# Side-chain swaps in a minibinder against a ketosteroid isomerase homolog

The target was a ketosteroid isomerase homolog from Pseudomonadota.

Target sequence: MSDTDDVTAASERFYAALSRMAQGSADSMSEAWEHTAGVTALHPVGGREEGWDAVAGSFAAVAGMCSEGRIEMLGREVRTEGDLAYETGTESGRLTMAGRELRVDHRVTNIYHRSAEGWRMVHHHTDISPALLQIVEEARRPAGG

Starting binder: NKKISDFVIRFLTIFILAFSKKHSPKDIKKRVKKLKELIKTYKGTPAEVASKAGRRANEFVLQ

Structure prediction before any mutation:
């Protein structure tokens, strides 16, 4: 079993957790992420969360707004360097927030760290979502504009 | 403390603003203010508080 195969398995655990988040529960993120002060997430809506409590809270808040969906990694490329690995590709899928179906289609970089407990995510960084930017932009317009 | 991060509060605020387009600006401001006050009353772990906040924001948008 190569390091690349092990990191791919960790990635599959994260994307299963992300699909469960789109279905209303972020509980599976706990098994996908390292639980340390240094983990970071940069979300499609912008911003940066640091530390496991903040990262877990951000996924939990999103899950509370979601009712159905599925998100997968396409075009996965993995490289390992000792106990660190990075993964690039495209997060692709759909989810429903507040009764509205949204397309997920953004580039992603993920970083994993190997400890005695195996490989776990320590960093998740996506593009800013164009669809969410348009929704926010339209909501900020004055009446009559 | 078990309160959620400022980022989550800002994210949920943007969510209400973005998805509540059918409501007046005054109604949207009122919902955002109410959400922030409700979050102060929630108890539990950071993830549990954030989950409750997200579901409440969703309900405000659907009303």
């Amino acid at each position: 079993m190569s390091d690349t195969d092990d990191v791919t398995a960790a990635s599959e655990r994260f994307y299963a957790a992300l699909s469960r988040m789109a279905q209303g529960s972020a509980d599976s993120m706990s098994e996908a992420w390292e639980h340390t002060a240094g983990v970071t997430a940069l979300h499609p809506v912008g911003g940066r969360e640091e530390g496991w409590d903040a990262v877990a809270g951000s996924f939990a808040a999103v899950a509370g707004m979601c009712s159905e969906g599925r998100i997968e990694m396409l075009g996965r490329e993995v490289r390992t360097e000792g106990d660190l690995a990075y993964e690039t590709g495209t997060e692709s899928g759909r989810l429903t927030m507040a009764g509205r179906e949204l397309r997920v289609d953004h580039r992603v970089t993920n970083i994993y760290h190997r400890s005695a407990e195996g490989w776990r995510m320590v960093h998740h960084h996506t593009d800013i979502s164009p669809a969410l930017l348009q929704i926010v932009e339209e909501a900020r317009r004055p009446a009559g504009g | 403390n078990k309160k959620i991060s400022d980022f989550v509060i800002r994210f949920l605020t943007i969510f209400i603003l973005a998805f509540s387009k059918k409501h007046s600006p005054k109604d949207i401001k009122k919902r955002v203010k109410k959400l922030k006050e409700l979050i102060k009353t929630y108890k539990g772990t950071p993830a549990e508080v954030a989950s409750k906040a997200g579901r409440r924001a969703n309900e405000f948008v659907l009303q």

All structures and changes in binding described here were computed, not measured.

## Binder helix 3

Step 1 was R55L. In the starting binder, the initial template, R55 lay against target G64. Predicted binding under this swap was severely impaired, and the template was kept. The variant could not be placed reliably on the target. Glycine offers leucine no side chain to meet, so this position may be better served by a long, flexible residue with a charged tip.

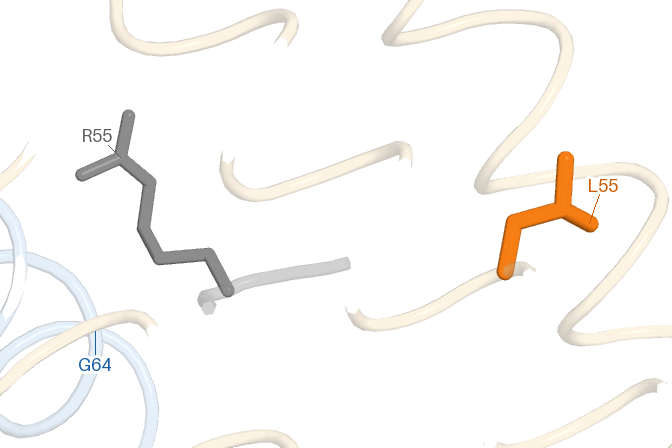
R55L near target G64, with the variant laid onto the template's pose, the old side chain gray, the new one orange and target residues blue. Only one of the repeated predictions is pictured each time, with dashes for its possible hydrogen bonds; only those that persist from model to model count as bonds in the text.

Step 2 was A47F/N58Y. Binder A47 grazed target A56, G57 and A60, while binder N58 contacted target M65 and A98 and hydrogen-bonded to the A98 backbone. With both swaps in the binder, predicted affinity fell steeply, and they were dropped. No dependable complex emerged. Either aromatic ring may have been too bulky for its site.

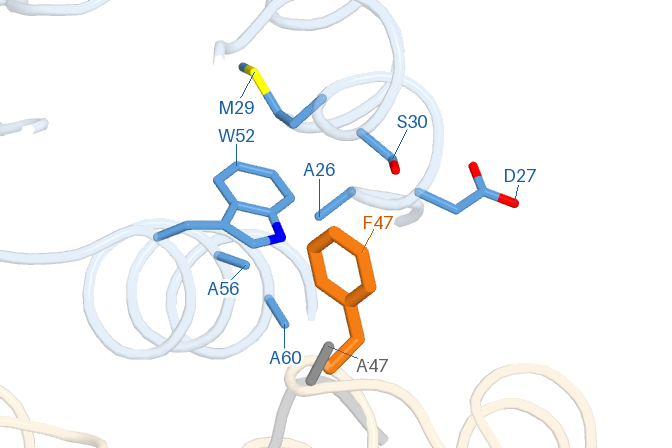
A47F with nearby target residues, including W52, A56 and A60.

## Binder helix 1 and the adjoining loop

Step 3 was S5K/L17W. Binder S5 hydrogen-bonded to target E49, and binder L17 brushed target A139 and R140. With these swaps, the binder was predicted to bind much worse, so the template stood. W17 rested on target A139, but K5 found no lasting partner despite its charge being opposite to that of E49. Binder F7 lost target H43 and G47, and binder V8 lost target S58, although other helix 1 residues gained contacts. Losing the serine's hydrogen bond may have unseated this end of the helix, but the tryptophan could also have contributed.

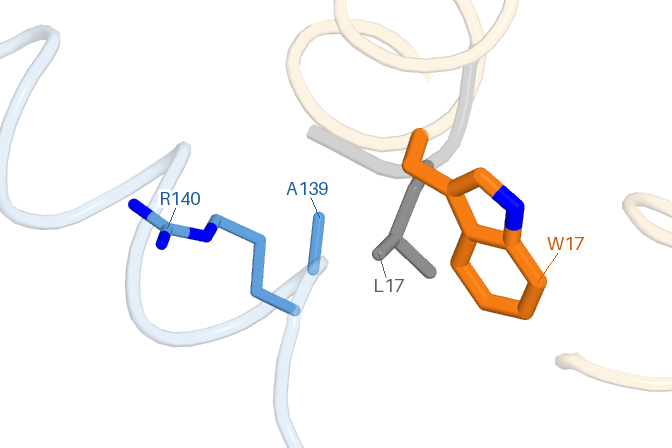
L17W beside target A139 and R140.

Step 4 was L17T/A18I. Binder L17 lightly touched target A139 and R140, and binder A18 sat against target I135 and V136. The predicted outcome was a loss of affinity, and neither swap was kept. I18 retained alanine's partners, T17 made no persistent contact, and binder F19 lost target I135. Both new residues are β-branched, which may have strained the helix.

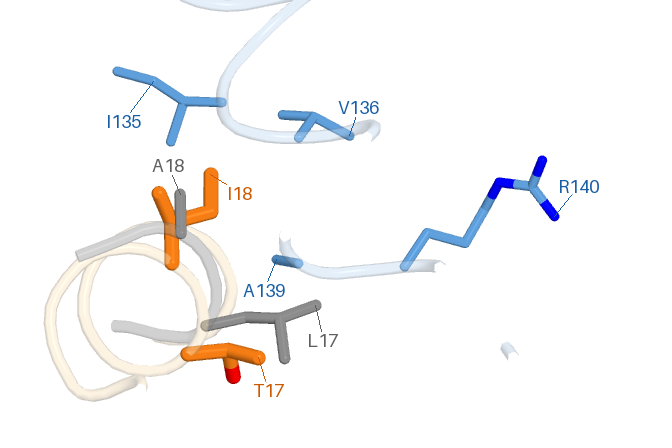
A18I and L17T opposite target I135, V136, A139 and R140.

Step 5 was F11Y/L12R. Binder F11 nestled against target V45, V62 and M65, and binder L12 also touched M65. Against the template, the variant was predicted to be far weaker and was discarded. Its position on the target was uncertain. Bringing a hydroxyl and a charge onto this nonpolar patch probably carried a desolvation cost, though their effects were not separated.

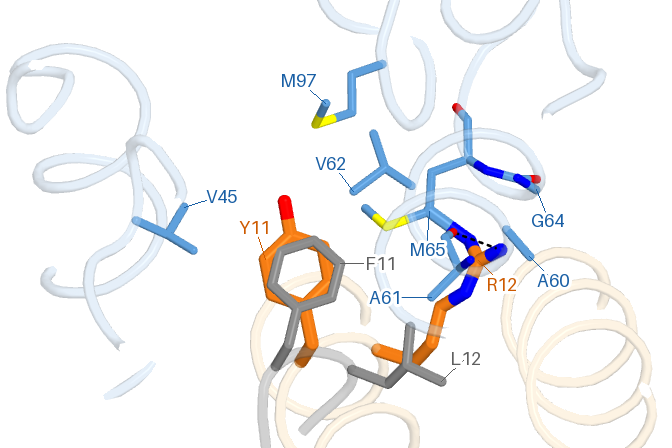
F11Y and L12R among target residues including V45, V62 and M65.

Step 6 was L17H/F19V/P46D. In the binder, L17 skimmed target A139 and R140, F19 contacted target M97, R100 and I135, and P46 in helix 3 lay on target D53. Modelled binding was severely impaired, leaving the template unchanged. No convincing arrangement of the chains was found. Valine lacks phenylalanine's reach, and an aspartate could repel target D53, but no single swap could be blamed.

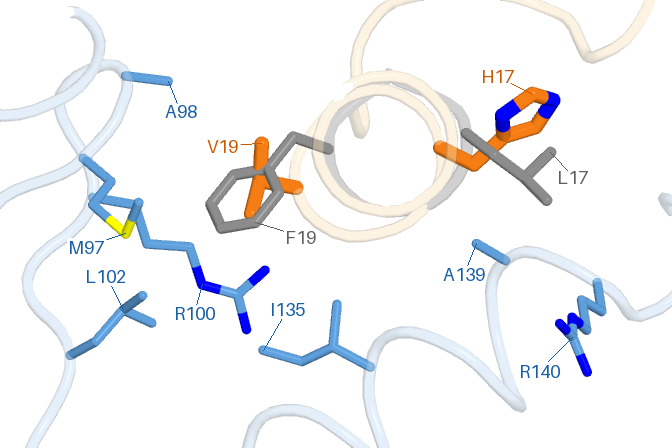
F19V and L17H near target residues including M97, R100, I135 and A139.

## Binder helix 3 along target D53 to M65

Step 7 was T13S/V32I/R55K. Binder T13 and V32 had no regular target partners, whereas binder R55 touched target G64. When these swaps were introduced, predicted affinity rose, and the variant became the template. K55 kept the G64 contact, and S13 and I32 stayed off the interface. Binder L17 settled onto target A139, while binder F19 lost target M97. Lysine preserved the long, positive side chain that leucine had lacked, but the contacts did not explain the gain or single out its source.

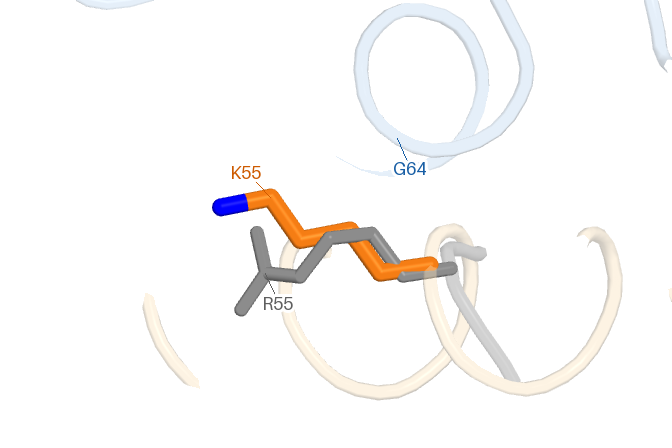
R55K beside target G64.

Step 8 was P46R. Binder P46 rested against target D53. With this swap alone, the binder was expected to bind much worse, and proline was retained. R46 only grazed D53, despite the opposite charges. Binder A18 gained target V136, and binder L17 lost target A139. Proline's compact ring probably fitted here, or steadied the start of helix 3, in a way that a flexible arginine could not.

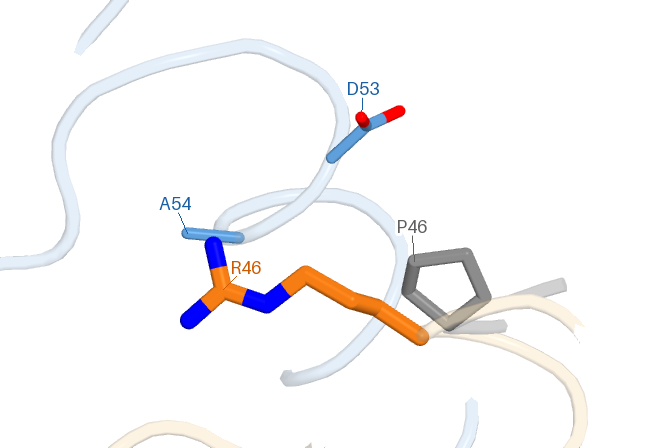
P46R near target D53 and A54.

Step 9 was L12A/S51A/K55R. Binder L12 contacted target A61 and M65, binder S51 brushed target A60, A61 and G64, and binder K55 lay against G64. The prediction was a large loss of affinity, and all three swaps were dropped. The variant had no well-defined binding mode. Shortening L12 may have removed useful hydrophobic surface, but the other swaps confounded that reading.

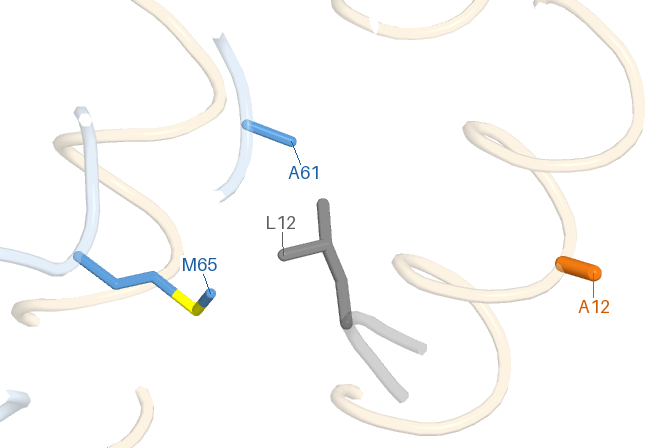
L12A near target A61 and M65, with the variant laid onto the template's pose.

Step 10 was A18L/A47S/A50I. Binder A18 lightly touched target I135 and A139, binder A47 met target A56, and binder A50 sat against target G57 and A61. Relative to the template, computed binding was far weaker, and the variant was set aside. It could not be positioned with any certainty. Isoleucine at 50 may have held the facing helices apart, although this was not tested alone.

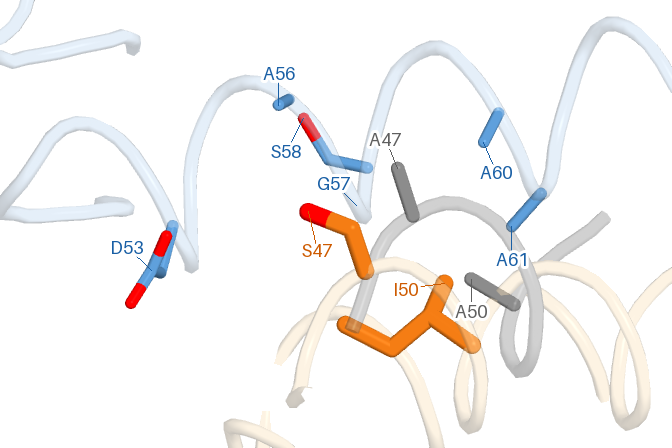
A50I and A47S facing target residues including A56, G57, A60 and A61.

Step 11 was A50G. The methyl group of binder A50 lay against target G57 and A61. Predicted binding under this swap was improved, and it was carried into the template. G50 only skimmed target G57, A60 and A61, and binder I4 now reached G57. Binder F7 gave up target H43 and E49, and binder A47 lost target A56. Removing the methyl probably let the binder seat more comfortably on this glycine- and alanine-rich helix, even at the price of some contacts.

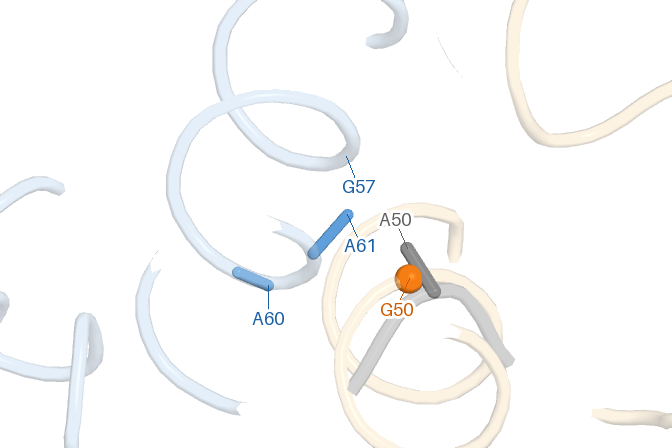
A50G opposite target G57, A60 and A61.

Step 12 was F19L/D27E/G54A. Binder F19 contacted target M97, R100 and I135, binder D27 had no consistent partner, and binder G54 grazed target A61, G64 and M65. On making these swaps, predicted affinity dropped sharply, so the template was kept. L19 held only target R100, E27 remained unengaged, and A54 pressed on target A61 and G64. Binder F7 shifted its contacts, binder I4 lost target G57, and binder F15 lost target A98. Reduced coverage at 19 and added bulk at 54 were both plausible causes.

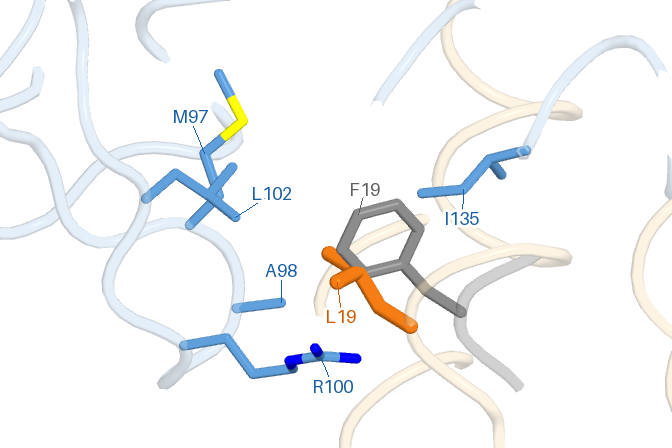
F19L among target M97, A98, R100, L102 and I135.

Step 13 was S51A. Binder S51 made glancing contact with target A60, A61 and G64. With alanine there, the binder was predicted to bind much worse, and serine stayed. No trustworthy complex was obtained. The hydroxyl seemed to matter, though the contacts did not show why. This swap might also have sufficed to cause the loss in step 9.

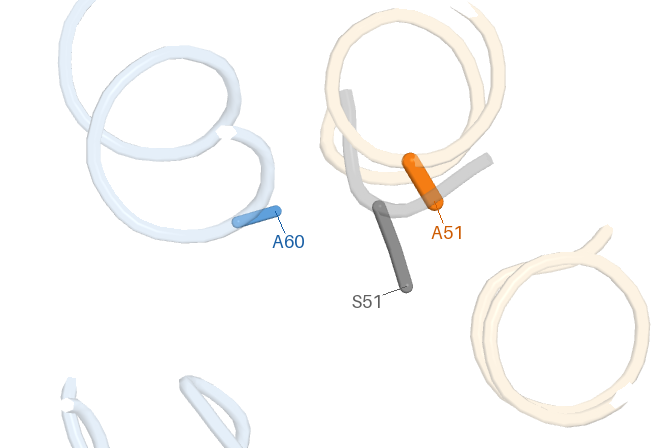
S51A beside target A60.

Step 14 was G54A. Binder G54 lay in light contact with target A61, G64 and M65. The computed outcome was a large loss of affinity, and glycine was retained. A54 bore on target A61 and G64. As in step 12, binder F7 gained target H43, E49 and S58 while binder I4 lost target G57; binder A18 and F19 also lost target I135. The added methyl probably acted as a wedge that tilted the binder. It could account for step 12, leaving the effect of F19L unresolved.

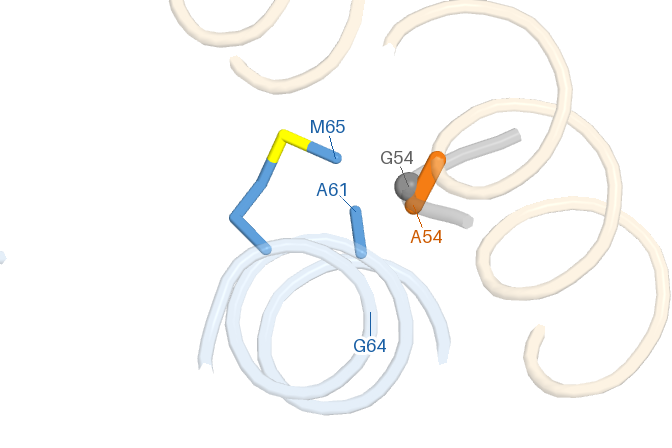
G54A facing target A61, G64 and M65.

## Aromatic positions on binder helix 1

Step 15 was F7W/A18L/P46R. Binder F7 lay along target V45, G46 and G47, binder A18 touched target I135, and binder P46 touched target D53. Compared with the template, predicted binding was far weaker, and the swaps were discarded. W7 additionally reached target H43, E49 and S58 and hydrogen-bonded to the backbone of target G46. L18 added target V136 and R46 kept target D53, but binder I4 lost target G57 and binder I14 lost V136. P46R, already unfavorable alone, may have outweighed any benefit from the larger side chains.

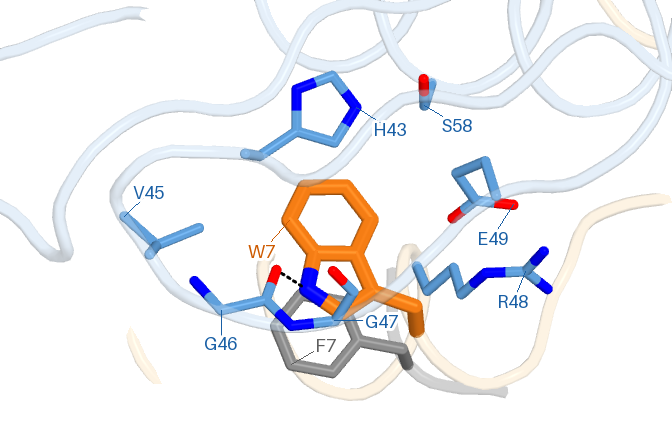
F7W beside target residues including H43, V45, G46, G47, E49 and S58.

Step 16 was F15I/N58K. Binder F15 contacted target M65, M97 and A98, and binder N58 touched M65. Modelled binding under the pair was improved, and both swaps entered the template. I15 kept the target methionines, while K58 spanned target M65 and A98. Binder F11 gained target M97 and binder F19 gained target A98, though binder A18 lost target I135. The smaller isoleucine may have made room for neighboring rings, and lysine's slender chain may have fitted where tyrosine was bulky. Neither swap was isolated.

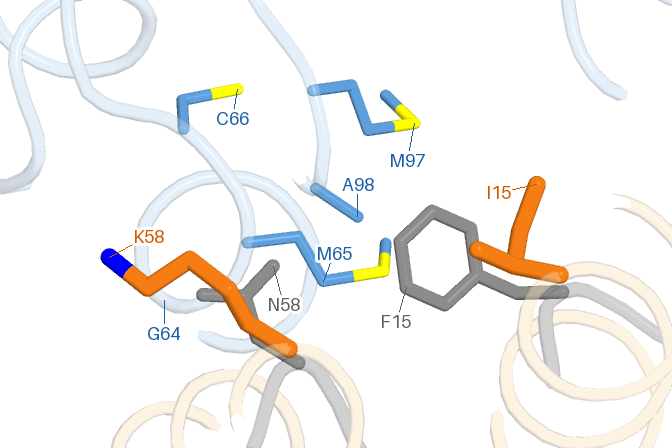
F15I and N58K near target G64, M65, C66, M97 and A98.

## The interface as a whole

The best design combined T13S, F15I, V32I, A50G, R55K and N58K. It was predicted to bind far better than the starting binder, with a confidently modelled interface.

Final binder: NKKISDFVIRFLSIIILAFSKKHSPKDIKKRIKKLKELIKTYKGTPAEVGSKAGKRAKEFVLQ

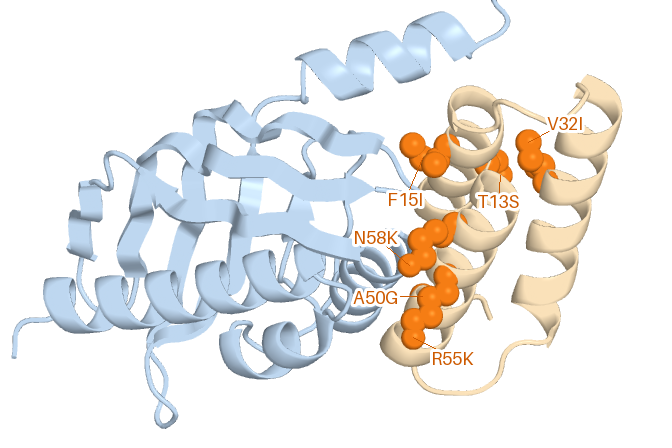
The final complex, with the target pale blue, the binder pale orange and side chains that differ from the start shown as orange spheres.

The predictions favored a nonpolar face on binder helix 1. Binder F7, F11, L12 and I15 covered the target patch around V45, M65 and M97, while binder I14, L17 and F19 extended to target V136, A139 and I135, respectively. At the binder's N terminus, I4 and V8 met target G57 and S58, and S5 hydrogen-bonded to target E49.

On binder helix 3, the predictions favored proline at 46, glycine at 50 and 54, and serine at 51, facing the target helix that runs from D53 to M65. Long, flexible lysines were accommodated at binder positions 55 and 58, against target G64 and against target M65 and A98, respectively. Binder V61 and L62 also covered A98.

The clearest changes to avoid, each predicted to be costly alone, were leucine at binder position 55, arginine at 46 and alanine at 51 or 54. Polar swaps at 11 and 12 and larger residues at 18 were disfavored only in combinations. Overall, the predictions favored a close fit with small residues against the target helix, and extra contacts did not by themselves make a better design.